# Minibinder design against a Pseudonocardiaceae nitroreductase

Target nitroreductase (possibly a single domain): MRTARFVVWADQKLHKAFGGRVSLVALAGLPSLRLTTTGRKSGLLRSTNLLYYPRGGEFVLTASNWGRQHDPAWALNLRANPKCAVALAGKPVDVVARELHGEEYERMWGELLAFWPGYAMEQREAARPLPVFVLTRVAR

Starting binder, 79 residues: MSELEKELIELMEKVIQAAREDDDEKLKEALEVLIKKFKESGVASDKDIELMEEMVKNGEYEFLADIIHLSLGYILMNN

Structure prediction before any mutation:
Amino acid sequence: MRTARFVVWADQKLHKAFGGRVSLVALAGLPSLRLTTTGRKSGLLRSTNLLYYPRGGEFVLTASNWGRQHDPAWALNLRANPKCAVALAGKPVDVVARELHGEEYERMWGELLAFWPGYAMEQREAARPLPVFVLTRVAR
Amino acid sequence: MSELEKELIELMEKVIQAAREDDDEKLKEALEVLIKKFKESGVASDKDIELMEEMVKNGEYEFLADIIHLSLGYILMNN
């Protein structure tokens, strides 16, 4: 499973750093993307860099917003217009965002906690469920 | 854990707290302090230092803080 391999890789890098020398995770190897959304008020394109959970060709975004009481702008934009784009290392690809709810949310939350346990601390800080979006490439 | 590791964890926690406070100037200052400590201690590669400094120069404070946050979460789970 790709997420298990990333977690093992990140853990090994951090564990070795604290075993002999402190070293941050190699930045080029982190699962990050550049998300482009349509601004819900302005209609203008907005871009931001995010870490994501890679899952079977999908991109899973968690809107933790540092434990703040309000959701980040990109999450609000996706709710208003789920058509968006992601860029990993090249040209953007078109994707559609879907916010998870109910049992699907709970199952995904379990995967997210296995991926990064810190989401539990972030959810407690926010004192609310953190929104989760699954981004899927547009079918051709 | 070593005294250096404790100091680095404390600086990382200050970055996270600054991000939670939604104060870009405080976050920038916390990141600069952390990067300086990485440089002085020699524990981060030159390439990682250059990438972190570039993110600060470009105003990507919350993204760099996300990277620090991810790393800190793993560090704390293993201690």

The site ran from a greasy stretch of the target (F18, L24, L27, L30) across a strand (N49 to L51) to the W66/R68 loop and the helix spanning P117 to E125. The binder met it mainly with helices 1 and 4. All structures and outcomes here were computed, and none was measured. Every change was made in the binder, starting from the best design so far.

1. The A19G/R20Q/D22A mutant probably bound far worse, and the prediction gave it no reliable pose. Binder A19 and R20 had packed on target W66, while R20 and D22 had formed salt bridges with target E122 and R68. Losing both charges and a methyl group may have loosened the hold on this loop.

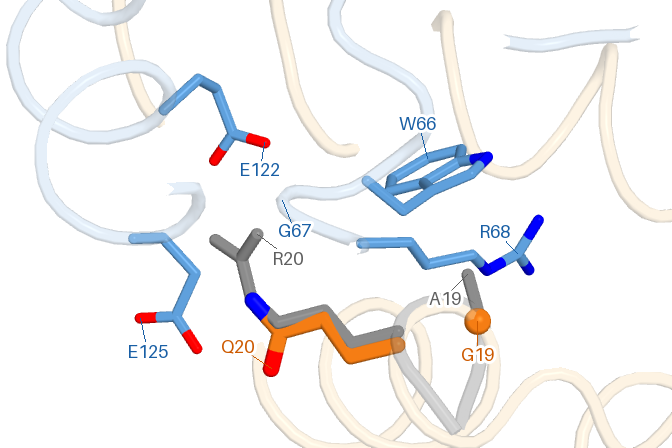
R20Q and A19G overlaid on the earlier pose near target W66, R68 and E122, with old side chains gray, new ones orange and target residues blue. These views use one predicted model apiece and draw its polar contacts as dashes; only those that persist from model to model count as bonds in the text.

2. Introducing D66I sharply decreased predicted affinity and left the binder's placement uncertain. Binder D66 had lain against target L51 and W66. Those neighbors are hydrophobic, but a bulkier, branched side chain may not have fitted between them.

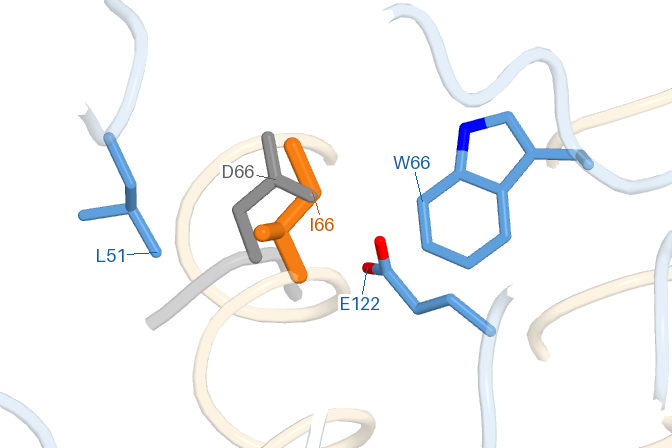
D66I with target L51, W66 and E122.

3. The R20Q/D22A/N78A mutant was expected to bind less avidly than the best design so far. In a shifted pose, binder Q20 still packed on target W66, but the salt bridges to target E122 and R68 were gone, as was the hydrogen bond from binder N78 to target D11. Any of these polar losses could have mattered.

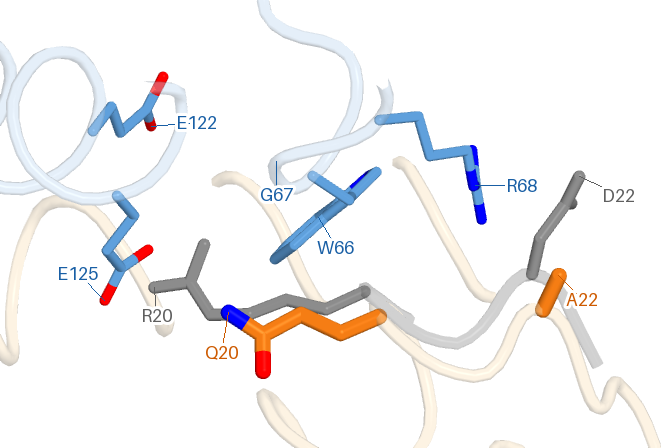
R20Q and D22A with target W66, R68 and E122.

4. The A19N/I67A/L70I variant probably bound far worse, with no dependable pose predicted. Binder A19 had sat against target W66, I67 against target L27 and L30, and L70 against target L51 and W116. The changes added polarity, removed bulk and moved a branch, so each could have spoiled hydrophobic packing.

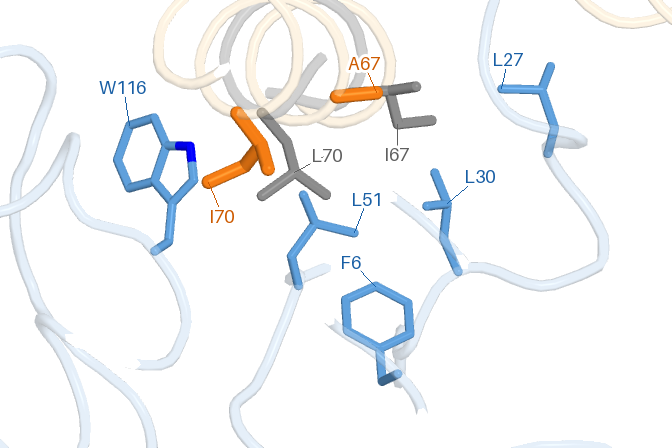
L70I and I67A overlaid on the earlier pose near target L27, L30, L51 and W116.

5. Introducing L51Y and A65D greatly lowered predicted affinity, and no convincing complex emerged. Binder L51 had packed on target L27, and binder A65 on target W66. A larger ring at the first spot or a charge against tryptophan at the second may have been responsible.

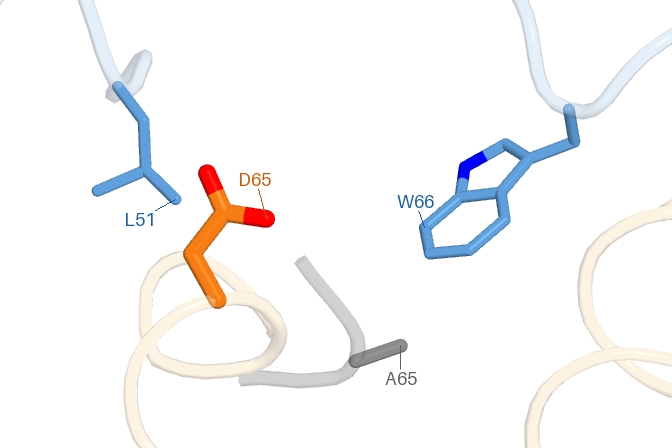
A65D overlaid on the earlier pose near target L51 and W66.

6. The E60H/S71M mutant was expected to bind much less avidly and could not be placed with confidence. Binder E60 had hydrogen-bonded to target N49, while S71 had only grazed target L14 and L24. The bond may have been lost, or methionine may have needed more room than serine.

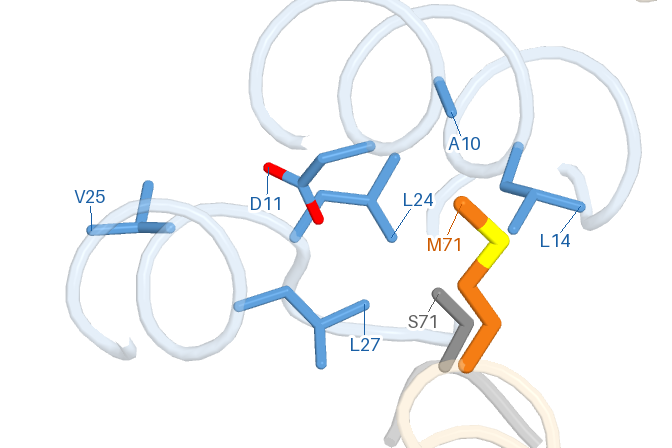
S71M with target L14, L24 and L27.

7. The I9V/I75M variant bound about equally, according to the prediction. Both binder isoleucines had packed on target F18. V9 made no lasting contact, M75 just brushed target L24, and binder D48 gained packing on target L27. The F18 contacts therefore seemed to have some slack, though the mutant was not kept.

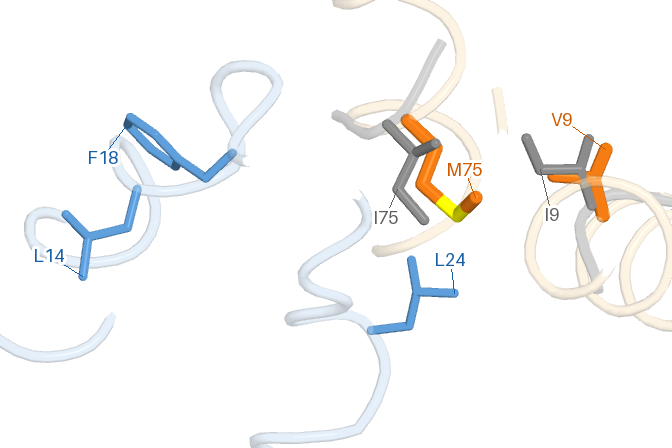
I75M and I9V with target L14, F18 and L24.

8. Introducing F63H and H69K cut predicted affinity steeply and left no trustworthy pose. Binder F63 had covered target S32, N49, L50 and L51. Binder H69 had packed on target W66 and W116 and hydrogen-bonded to target E122. A more polar ring could have covered the strand poorly, or flexible lysine could have failed to mimic histidine's flat shape.

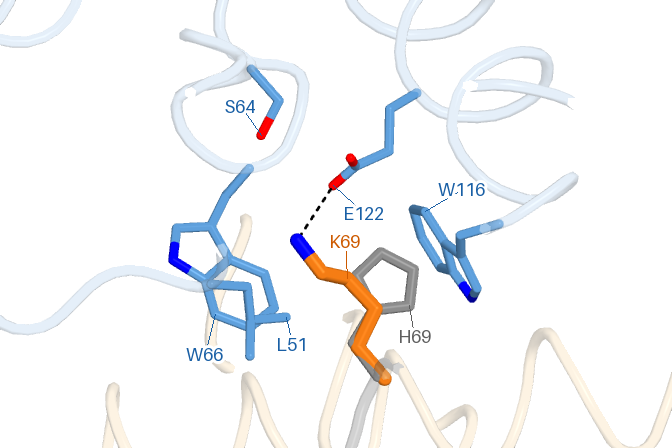
H69K with target W66, W116 and E122.

9. The R20N mutant was expected to bind far less avidly, and its pose was unresolved. Binder R20 had lain along target W66, hydrogen-bonded to its backbone and paired with target E122. Asparagine is short and neutral, so this single change suggested that reach, charge or both mattered here.

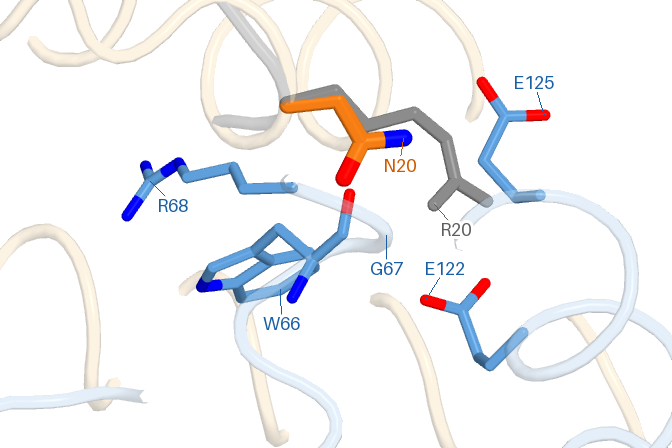
R20N overlaid on the earlier pose near target W66, E122 and E125.

10. The I16G/D22P/D66L variant probably bound far worse, with no settled position in the model. Binder I16 and D66 had touched target W66, and D22 had paired with target R68. Bulk at 66 echoed mutant 2, but glycine in a helix or the missing salt bridge could equally have hurt.

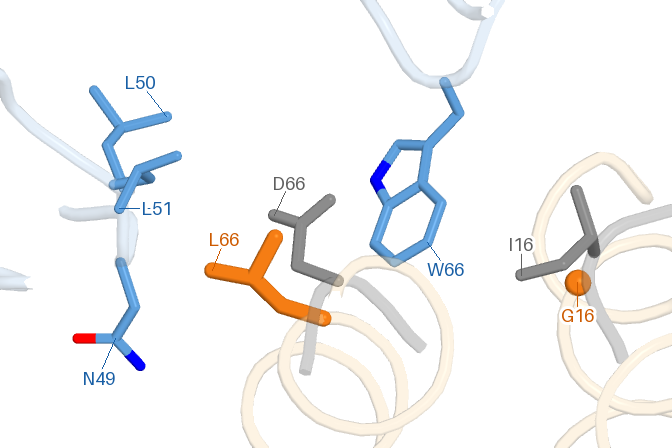
D66L and I16G with target N49, L51 and W66.

11. Introducing E62F decreased predicted affinity. Binder E62 had formed a salt bridge with target R68, whereas F62 hardly reached target W66. Binder D66 also ended up near the like charge of target E122. The ring apparently gave too little packing to repay the lost charge pair.

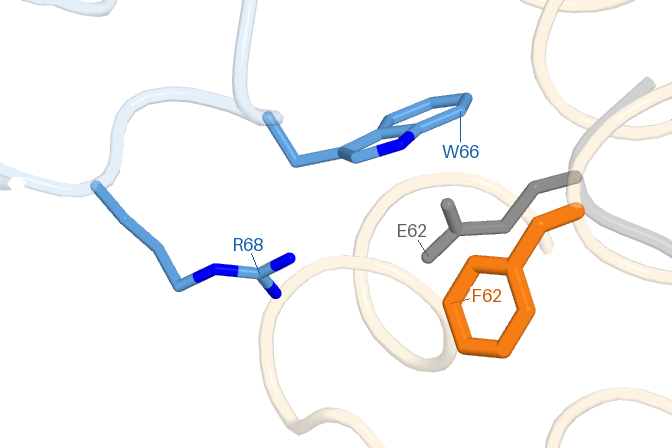
E62F with target W66 and R68.

12. The A44V/D66S mutant was expected to bind more avidly, and it became the best design so far. Binder position 44 stayed marginal, skimming target L24 instead of V22. Binder S66 kept contact with target W66 but not target L51. A small, neutral residue may have suited this spot near acidic target E122, although neither change was tested alone.

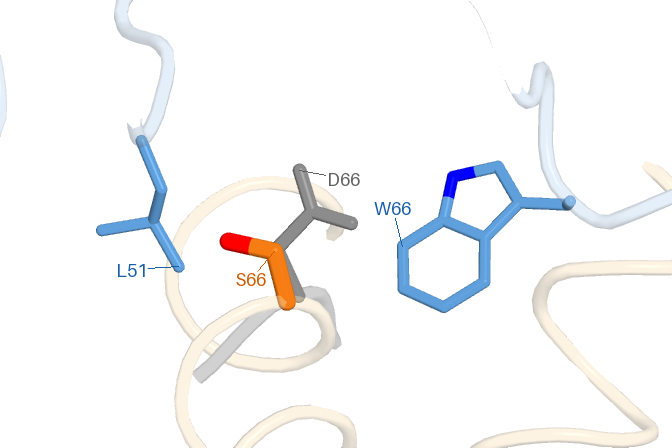
D66S with target L51 and W66.

13. The M77E variant bound better in the prediction and was carried forward. Binder M77 had packed on target P117 and M121. E77 packed on target A120 and formed a salt bridge with target R124, the likeliest source of the gain. Meanwhile, binder R20 switched its salt bridge from target E122 to E125.

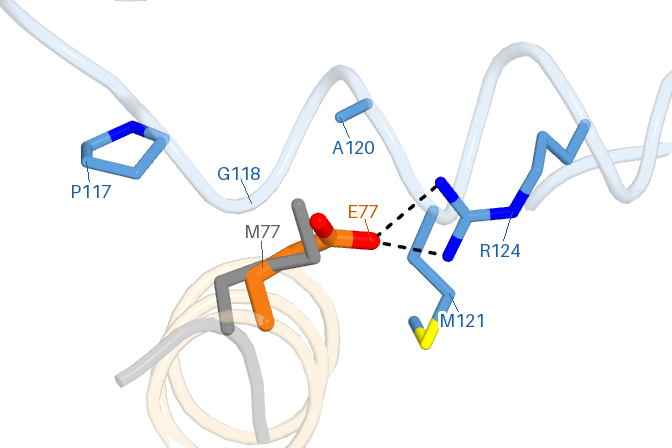
M77E with target P117, A120, M121 and R124.

14. Introducing L8I, F63L and Y74E increased predicted affinity, and all three were kept. Binder I8 still packed on target F18, and L63 covered the same target strand residues as F63, so a ring was evidently not required. Binder E74 retained target P117 but gave up the tyrosine's contacts with target D11 and L14. The contacts did not explain the improvement.

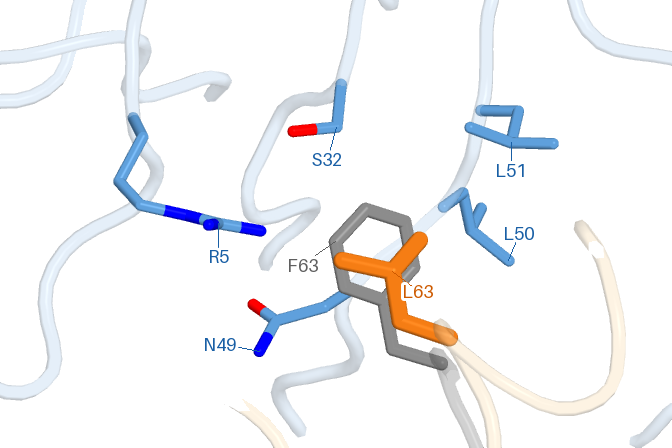
F63L with target S32, N49, L50 and L51.

15. The V43E/I75V mutant was expected to bind less avidly than the best design so far. Binder V43 had by then no steady contact, and E43 only skirted target L14 and A17. Binder V75 packed on target V22 instead of F18. Since mutant 7 had tolerated losing F18 contacts, the new charge beside nonpolar residues may have contributed.

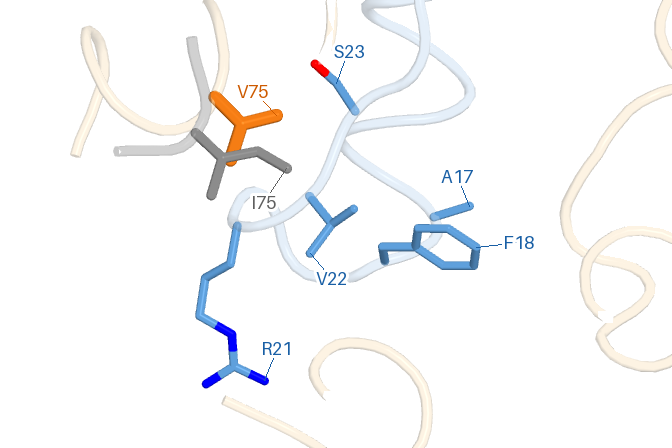
I75V with target A17, F18 and V22.

16. The G73Q variant bound far worse, by prediction. Binder G73 had lightly touched target G118 and M121. Q73 packed on target E125, but the pose shifted, and binder D22 lost its salt bridge with target R68. Glycine had probably let the two helices approach more closely than glutamine could.

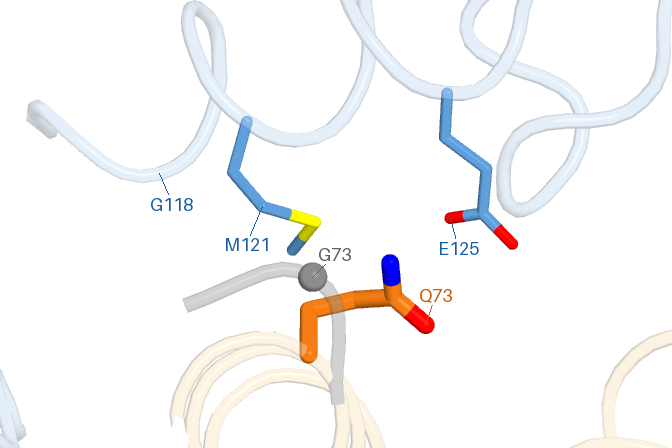
G73Q with target G118, M121 and E125.

The best design overall was mutant 14, carrying L8I, A44V, F63L, D66S, Y74E and M77E. It had a confidently modelled interface and was predicted to bind far better than the starting binder.

Final binder: MSELEKEIIELMEKVIQAAREDDDEKLKEALEVLIKKFKESGVVSDKDIELMEEMVKNGEYELLASIIHLSLGEILENN

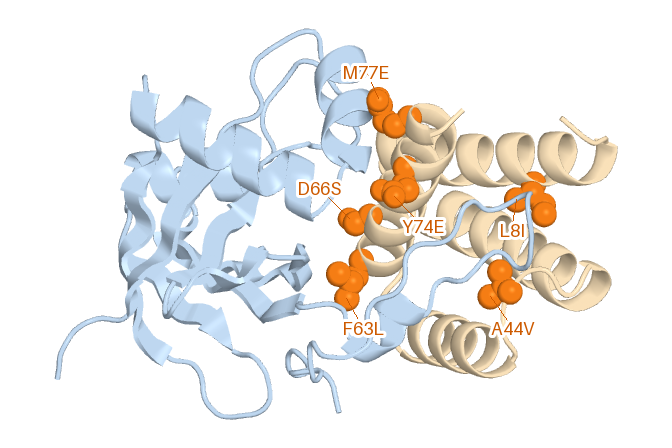
The final complex, with the target pale blue, the binder pale orange and side chains that differ from the start as orange spheres.

The predictions favored a hydrophobic center bordered by matched charges. In the final model, binder L63, I67 and L70 covered the target strand, L27, L30 and W116, while binder L51 and M52 added to the packing on target L27. Binder A19, R20, E62 and H69 surrounded target W66. Most of these positions were changed only in combination, so their individual weights remained uncertain.

Single changes gave the clearest advice. They favored long, basic arginine at binder 20 near target E122 and E125, glutamate at 77 facing target R124, glutamate over phenylalanine at 62, and glycine over glutamine at 73. Combined changes also supported an acid at binder 22 for target R68 and small, neutral serine at 66. The predictions argued against bulky hydrophobic residues at 66, thinning the central packing and stripping charges from around the target's W66/R68 loop.